# Side-chain changes in a minibinder against a TonB C-terminal domain-containing protein

The target was a TonB C-terminal domain-containing protein from Alloalcanivorax.

Target sequence: MLSQTGTAQQNVPSHWASYARLVSNQFQAWLSDDSQPDGERLLNWVGAGFAPPSIVVRVWIAADGRIQKIESESLGDPVMDDTLQQVLSARPLAEPPPRDMRQPLILRLGLEALDEPAGEQD

Starting binder sequence: MEILKVELEDDGFPFAFIYVRRPGGRAAAFTISLVQDVDEEEFERAWERARRRFRRLVREWRRRR

Backbone model:
Amino acid sequence: MLSQTGTAQQNVPSHWASYARLVSNQFQAWLSDDSQPDGERLLNWVGAGFAPPSIVVRVWIAADGRIQKIESESLGDPVMDDTLQQVLSARPLAEPPPRDMRQPLILRLGLEALDEPAGEQD
Amino acid sequence: MEILKVELEDDGFPFAFIYVRRPGGRAAAFTISLVQDVDEEEFERAWERARRRFRRLVREWRRRR
């Protein structure tokens, strides 16, 4: 049996990584859902280039898939911090976490303005 | 609303990128990655490489529209 001395994603069991991918996909869907007023405001703020390039987000997930708690590094704006909290915790996750999964789930959220500043608005 | 979702992998790290642009608005991208027990420098380098590939894909995708 090979040792788990691998780098990268071998530091956690693969079913934890698979769950993290599910969480990431759902968070992406929620962050991109502009039918929510908070989502629209966050998108505009990030697109204007005010966000830090990334923040660490810690997520506690209940046995039924509800999000119990999110702790995140500050975006540098308390209104946007609250907005992020509301967007990411608005809905339950589609599946409960593995019973053996260590919590909090630790994620890095990258936030980038992708309109070329100035000269690439097309 | 324009949305492009791309999944990339670099150095064993998976990256899920999403590009979002509202009509009349500015474009933003989000990346969400598991970082539990990762080597910070290896992750940062992989992220930067994946991010450059993502930006190229977005540019190409936008050009075809």
């Amino acid at each position: 049996m090979l040792s788990q001395t691998g780098t990268a994603q071998q530091n956690v069991p693969s079913h934890w990584a698979s769950y993290a991918r599910l969480v990431s996909n759902q968070f992406q869907a929620w962050l991109s859902d502009d039918s929510q007023p908070d989502g629209e405001r966050l998108l505009n703020w990030v697109g204007a280039g005010f966000a830090p390039p990334s923040i660490v987000v810690r997520v506690w997930i209940a046995a039924d898939g509800r999000i119990q708690k999110i702790e995140s590094e500050s975006l540098g704006d308390p209104v946007m911090d609250d907005t992020l909290q509301q967007v990411l915790s608005a809905r339950p996750l589609a599946e409960p976490p593995p019973r053996d999964m260590r919590q909090p789930l630790i994620l890095r959220l990258g936030l980038e303005a992708l309109d070329e500043p100035a000269g690439e608005q097309d | 609303m324009e949305i492009l979702k791309v999944e990339l992998e670099d150095d064993g790290f998976p990256f899920a990128f999403i590009y979002v642009r509202r009509p009349g608005g500015r474009a933003a991208a989000f990346t969400i990655s598991l970082v539990q027990d990762v080597d910070e420098e290896e992750f940062e380098r992989a992220w930067e490489r994946a991010r450059r590939r993502f930006r190229r894909l977005v540019r190409e995708w936008r050009r075809r529209r």

All structures and binding outcomes described here were computed, and none was measured experimentally.

## Trial 1: A28G/R51P

The starting design served as the current lead. Its A28, in the third strand, packed against target V46, while R51, in the helix, formed a salt bridge with target E112. In simulations of the complex, A28G/R51P was predicted to bind far less favorably and was discarded. No reliable pose emerged. Glycine loosens strands and proline interrupts helices, so either change could have undermined the fold.

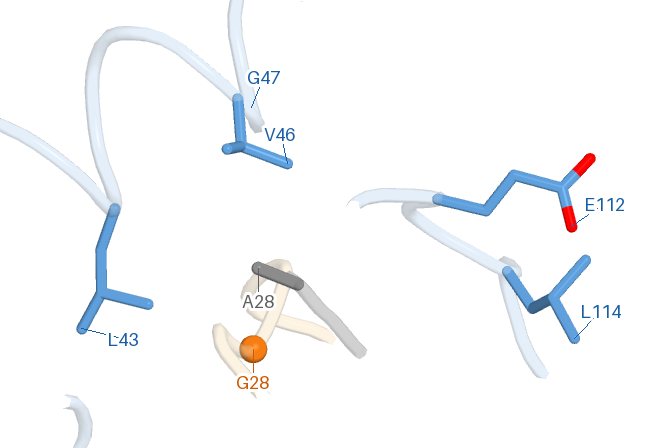
The site of A28G with target L43, V46, G47, E112 and L114, showing the old side chain in gray, the new one in orange and target residues in blue. The close-ups each come from a single predicted structure, whose polar contacts are dashed; only those that persist from model to model count as bonds in the text.

## Trial 2: T31V

Binder T31, in the third strand, lay against target G110 and paired with it through the backbone. The binder with T31V was a predicted hit comparable to the current lead, which was retained. Valine preserved both interactions, and binder W47 gained contact with target G110. The two side chains have similar branched shapes, suggesting that the hydroxyl contributed little.

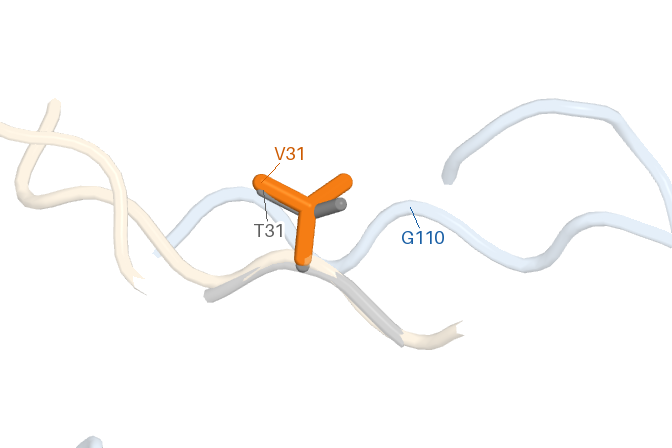
T31V beside target G110.

## Trial 3: F43L

F43, in the binder's helix, packed against target R108. For the complex, F43L was predicted to reduce affinity and was not kept. Leucine only grazed that arginine, and contacts from binder I32 to target Q28 and binder Q36 to target V12 disappeared. A broad aromatic ring probably supported the arginine better than a smaller aliphatic group could.

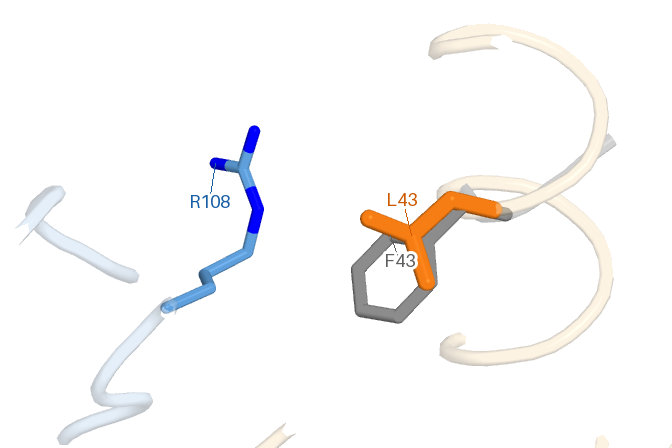
F43L beside target R108.

## Trial 4: K5R

K5, in the binder's first strand, had no persistent contact with the target. In simulations, K5R was predicted to bind about as favorably as the current lead and was not adopted. Arginine merely brushed target S32, as might be expected of a charge-preserving change at the margin of the interface.

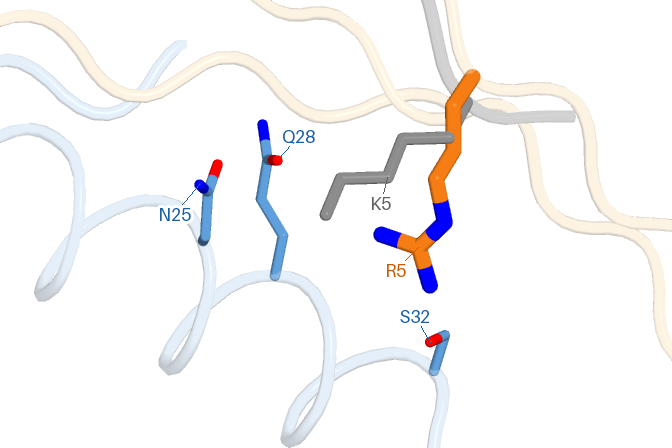
K5R with target N25, Q28 and S32.

## Trial 5: I18V/S33A

Binder I18, in the second strand, packed against target Q28, and S33, in the third, made a backbone hydrogen bond with target R108. The binder with I18V/S33A was a stronger predicted hit and became the current lead. Both interactions persisted. In addition, binder E7 hydrogen-bonded to target N25, the backbone of binder F17 bonded to target Q28, and binder W47 packed on target G110. Slightly smaller side chains may have let the sheet settle more closely, although neither change was tested alone.

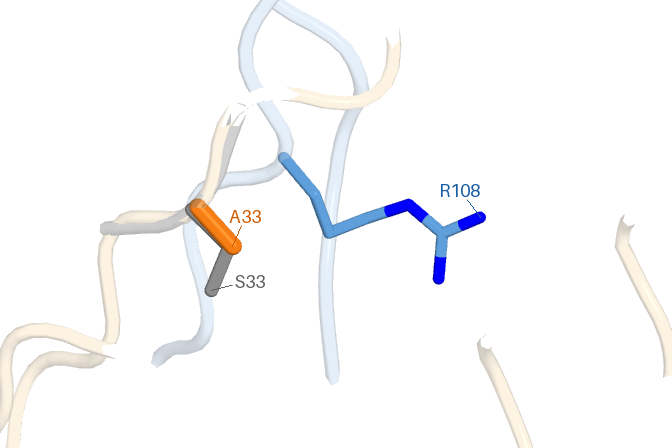
S33A beside target R108.

## Trial 6: D11G

D11, in a binder loop, rested against target Q9. For the complex, D11G was predicted to be affinity-neutral and was left aside. Glycine scarcely reached target Q9, while binder L34 gained packing on target Q10. The aspartate's contact therefore seemed dispensable.

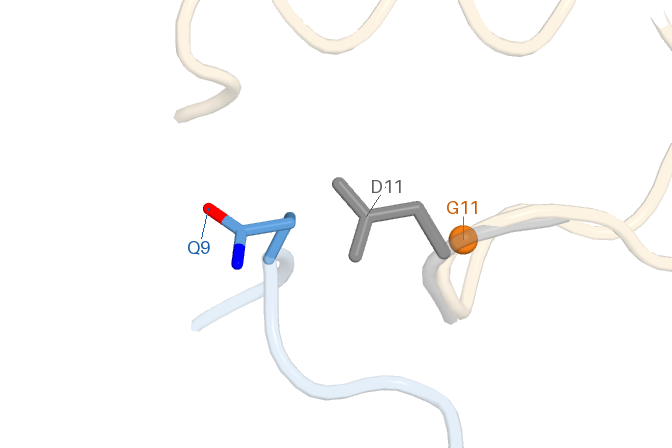
D11G near target Q9.

## Trial 7: F30Y

F30, in the binder's third strand, occupied a hydrophobic patch formed by target L31, L43, V46, L109 and L111. In simulations, F30Y was computed to bind about as well as the current lead, which stayed in place. Tyrosine retained packing only on target L31 and L111. The patch apparently tolerated an aromatic ring bearing a hydroxyl, though the contacts did not explain why reduced packing carried no clear cost.

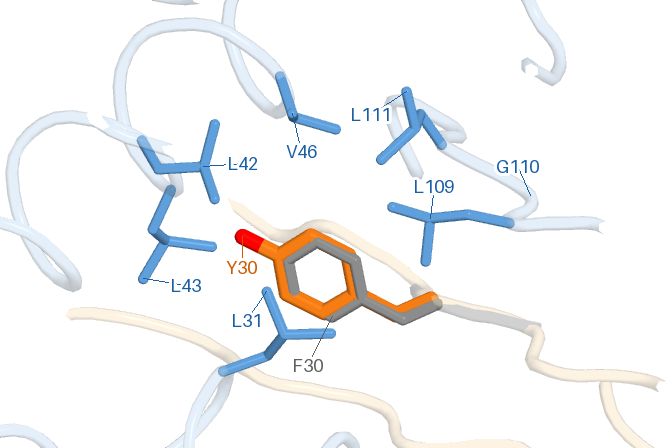
F30Y among target L31, L43, V46, L109 and L111.

## Trial 8: A27L/F43E

Binder A27, in the loop before the third strand, made a backbone hydrogen bond with target L114, and helical F43 packed on target R108. The binder with A27L/F43E was a far weaker predicted hit and was rejected. Locally, the contacts looked favorable: leucine kept the bond, packed on target L114 and added a backbone bond to target D115, while glutamate formed a salt bridge with target R108. Elsewhere, however, binder E7 and F17 lost their bonds to target N25 and Q28, and binder R22 lost its packing on target E40. Added bulk in the loop, loss of the aromatic ring, or both may have shifted the binder.

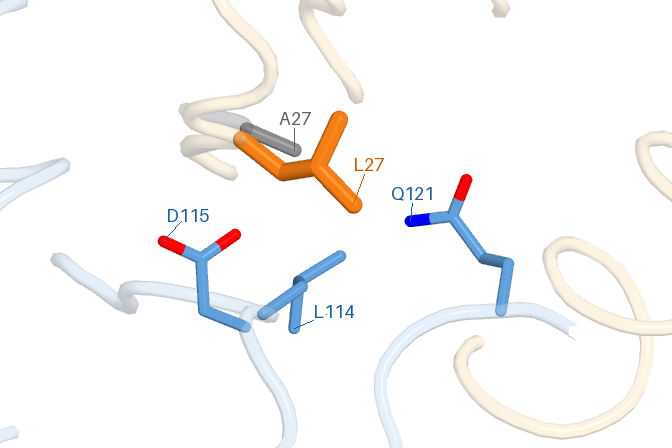
A27L with target L114, D115 and Q121.

## Trial 9: A27Y

A27Y changed only the binder's loop alanine, whose backbone paired with target L114. For the complex, it was predicted to reduce affinity sharply and was discarded. Tyrosine packed against and hydrogen-bonded to target E120, near the chain's end, but the bond to target L114 was gone. Together with trial 8, this suggested that the loop accommodated bulk poorly, even when the larger residue found new partners.

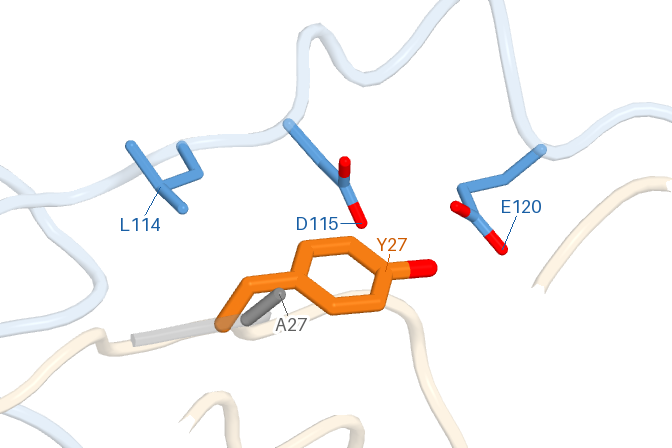
A27Y with target L114, D115 and E120.

## Trial 10: T31D/V35A

Binder T31 paired through its backbone with target G110. V35, just beyond the third strand, paired with target I106 and packed against target I106, L107 and R108. In simulations, T31D/V35A was predicted to bind less favorably than the current lead and was dropped. The backbone bonds survived, but alanine no longer reached target R108. Binder W47 lost target S54 and G110, and binder L34 exchanged target L105 for A17, while binder F13 gained target Q10. Aspartate's charge and poor strand propensity, or alanine's smaller surface, could account for the decline.

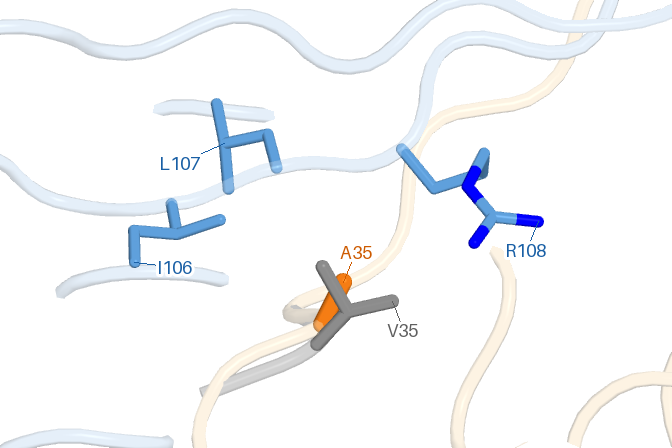
V35A with target I106, L107 and R108.

## Trial 11: G12A/D37E

Both positions lay in binder loops, where G12 lightly touched target Q10 and D37 formed a salt bridge with target R102. The binder with G12A/D37E was a weaker predicted hit than the current lead and was not retained. Glutamate preserved the bridge, and alanine grazed target T7 and Q9. These contacts did not explain the result, though losing glycine's flexibility may have strained its loop.

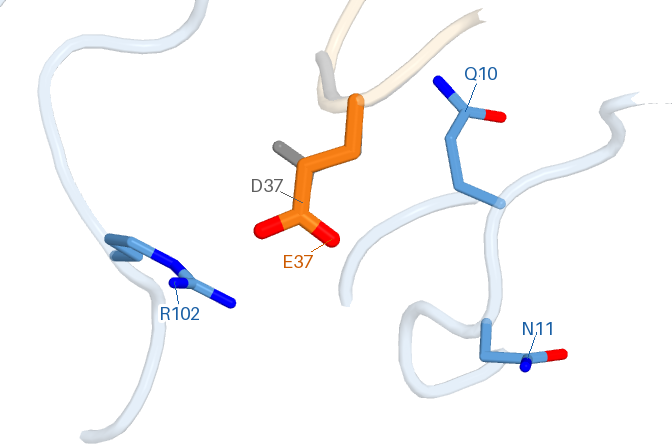
D37E with target Q10, N11 and R102.

## Trial 12: F13K/L34F

F13, in the binder's second strand, packed on target Q9. L34, in the third, packed on target A20 and L105 and made a backbone bond to target Q10. For the complex, F13K/L34F was predicted to be affinity-neutral, and the current lead stood. Lysine found no lasting partner, whereas phenylalanine lost the bond but spread across target V12, A17, A20, L105 and L107. That hydrophobic site evidently had room for a ring, and any benefit may have been offset by the lost contacts.

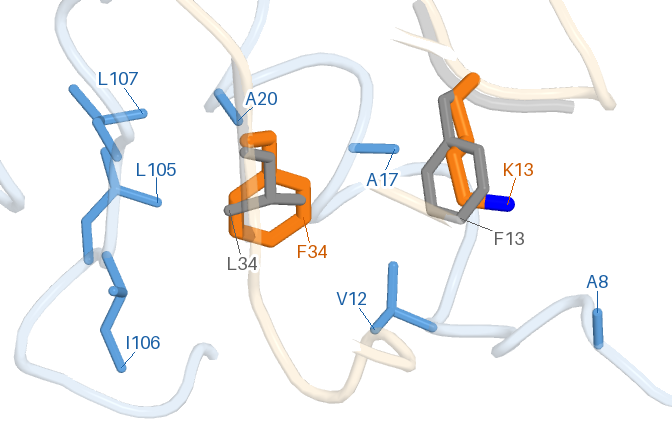
L34F and F13K with target V12, A17, A20, L105 and L107.

## Trial 13: F43Q/E44W

These neighbors in the binder's helix both engaged target R108, F43 by packing and E44 through a salt bridge. In simulations, F43Q/E44W was computed to bind less favorably than the current lead and was set aside. Glutamine only skimmed target Q10, and tryptophan target S54. Binder F30 replaced F17 in bonding to target Q28, binder V38 gained target Q10, and binder L34 lost target L105. Removing both helical partners of the arginine was the likeliest cause, although their shares could not be separated.

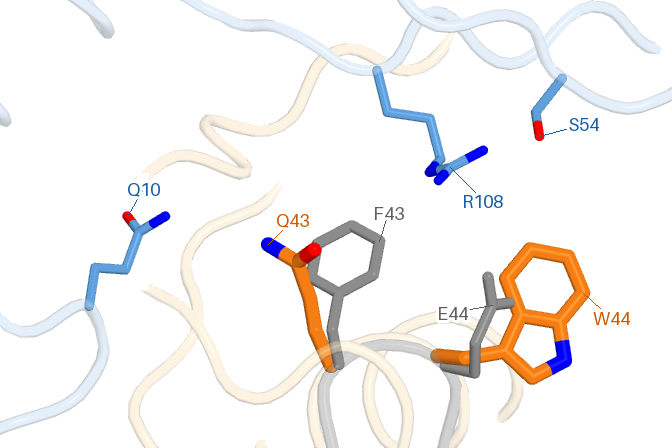
E44W and F43Q with target Q10, S54 and R108.

## Trial 14: F17Y

F17, in the binder's second strand, hydrogen-bonded to target Q28 through its backbone. The binder with F17Y was predicted to be comparable to the current lead and was not carried forward. Tyrosine had only marginal contact with that glutamine, but the backbone of binder F30 bonded to it instead, and binder F13 gained target Q10. One bond plausibly compensated for the other.

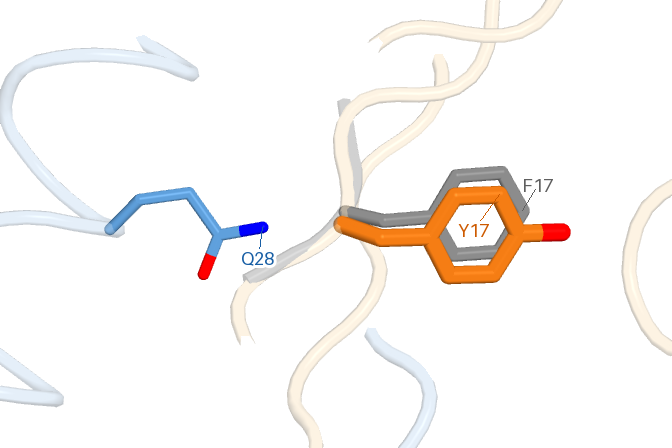
F17Y beside target Q28.

## Trial 15: R26K

R26, in the binder loop preceding the third strand, packed against target G47. For the complex, R26K was computed to leave affinity essentially unchanged and was not kept. Lysine made the same contact, suggesting that either long, positively charged side chain was adequate.

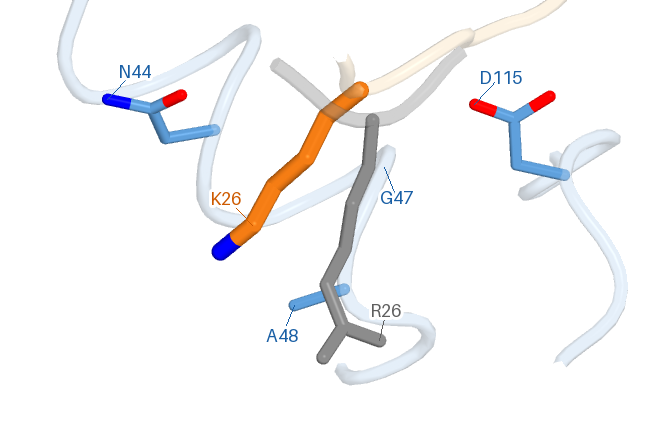
R26K with target N44, G47, A48 and D115.

## Trial 16: R26Q/A33V

In the current lead, loop residue R26 lay on target G47, and strand residue A33 paired with the backbone of target R108. In simulations, R26Q/A33V was predicted to bind less favorably and was rejected. Both contacts remained, and glutamine added a hydrogen bond to the backbone of target A48. However, binder R22 lost its salt bridge with target E40, and binder Q36 lost its packing on target V12. Either the missing positive charge or valine's greater bulk might have been responsible.

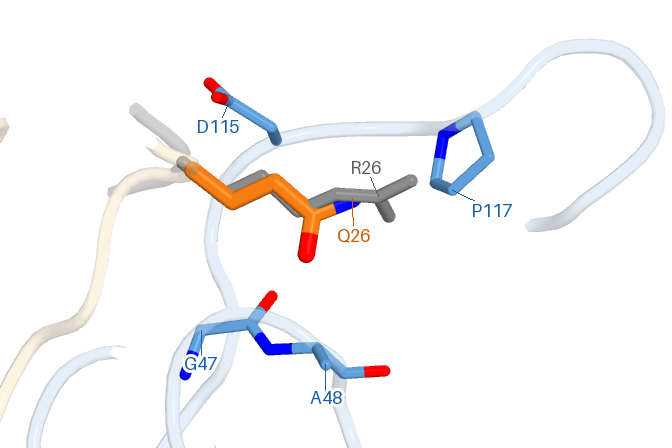
R26Q with target G47, A48, D115 and P117.

## Trial 17: A16S

A16, in the binder's second strand, hydrogen-bonded to target Q28 through its backbone alone. The binder with A16S was a stronger predicted hit and became the current lead. Serine kept that bond and added another from its side chain, while a further backbone bond to target Q28 passed from binder F17 to F30. The small hydroxyl probably helped by engaging the glutamine's amide with little added bulk.

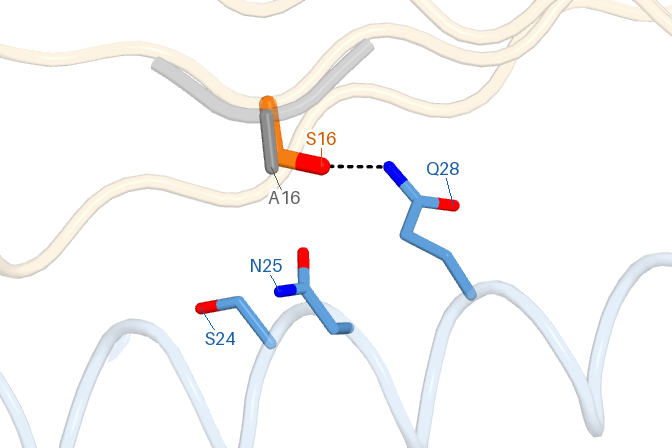
A16S with target S24, N25 and Q28.

## Trial 18: A27V/A29N

Binder A27, in the loop, and A29, in the third strand, both packed on target L114, and their backbones paired with target L114 and E112, respectively. For the complex, A27V/A29N was predicted to lower affinity greatly and was discarded. Valine kept the packing but lost its bond, while asparagine kept its bond and packed on target E112 instead. Binder V20 lost target S32 and L43, and binder R22 lost packing on target E40, although binder Q36 gained a bond to the backbone of target P104. The result again fitted a poor tolerance for bulk at binder position 27, though asparagine may have contributed.

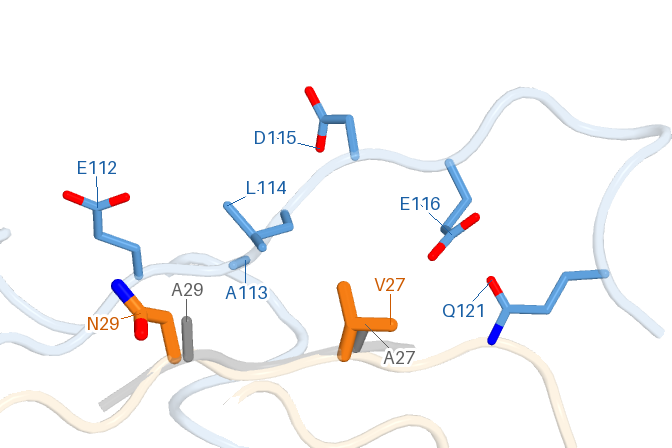
A27V and A29N with target E112, A113, L114 and D115.

## The resulting design and the target's preferences

The best design combined I18V/S33A with A16S. It had a confidently modelled interface and was predicted to bind far more favorably than the starting design.

Final binder sequence: MEILKVELEDDGFPFSFVYVRRPGGRAAAFTIALVQDVDEEEFERAWERARRRFRRLVREWRRRR

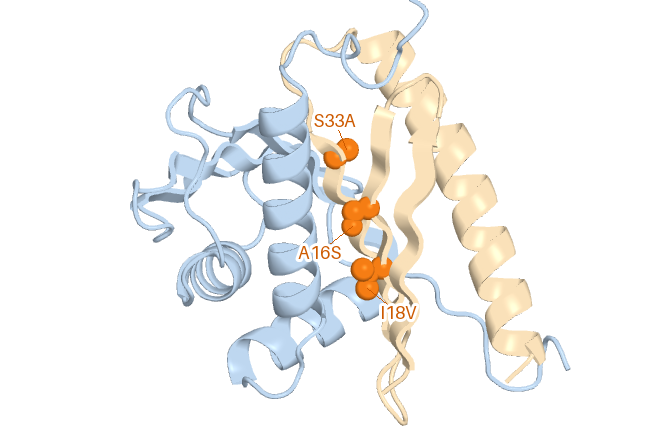
The whole final complex, with the target in pale blue, the binder in pale orange and side chains that differ from the start as orange spheres.

The predictions favored an extended backbone pairing in which binder positions 27, 29, 31, 33 and 35 met target L114, E112, G110, R108 and I106. Along this edge, the best design had alanine at 27, 29 and 33, threonine at 31, where valine was equivalent, and valine at 35. Between them, hydrophobic binder residues F30, I32 and L34 covered the surface between the target's strand and helices, with tyrosine tolerated at 30 and phenylalanine apparently so at 34.

Around this core, the models favored a small hydrogen-bonding serine at binder position 16 for target Q28, with valine at 18 packed alongside. Target R108 was best served by the binder's aromatic F43 and acidic E44. Salt bridges also joined binder R22 to target D34 and E40, binder D37 to target R102, and binder R51 and R55 to target E112, though their individual value was not isolated.

The predictions argued most strongly against enlarging binder A27, and also against replacing F43 with a nonaromatic residue. Paired changes counseled caution with glycine in the pairing strand, proline in the helix, aspartate at binder position 31 and loss of positive charge at 26. Overall, they favored small changes that preserved the backbone pairing and the surrounding packing over larger side chains that gained local contacts at the expense of the wider interface.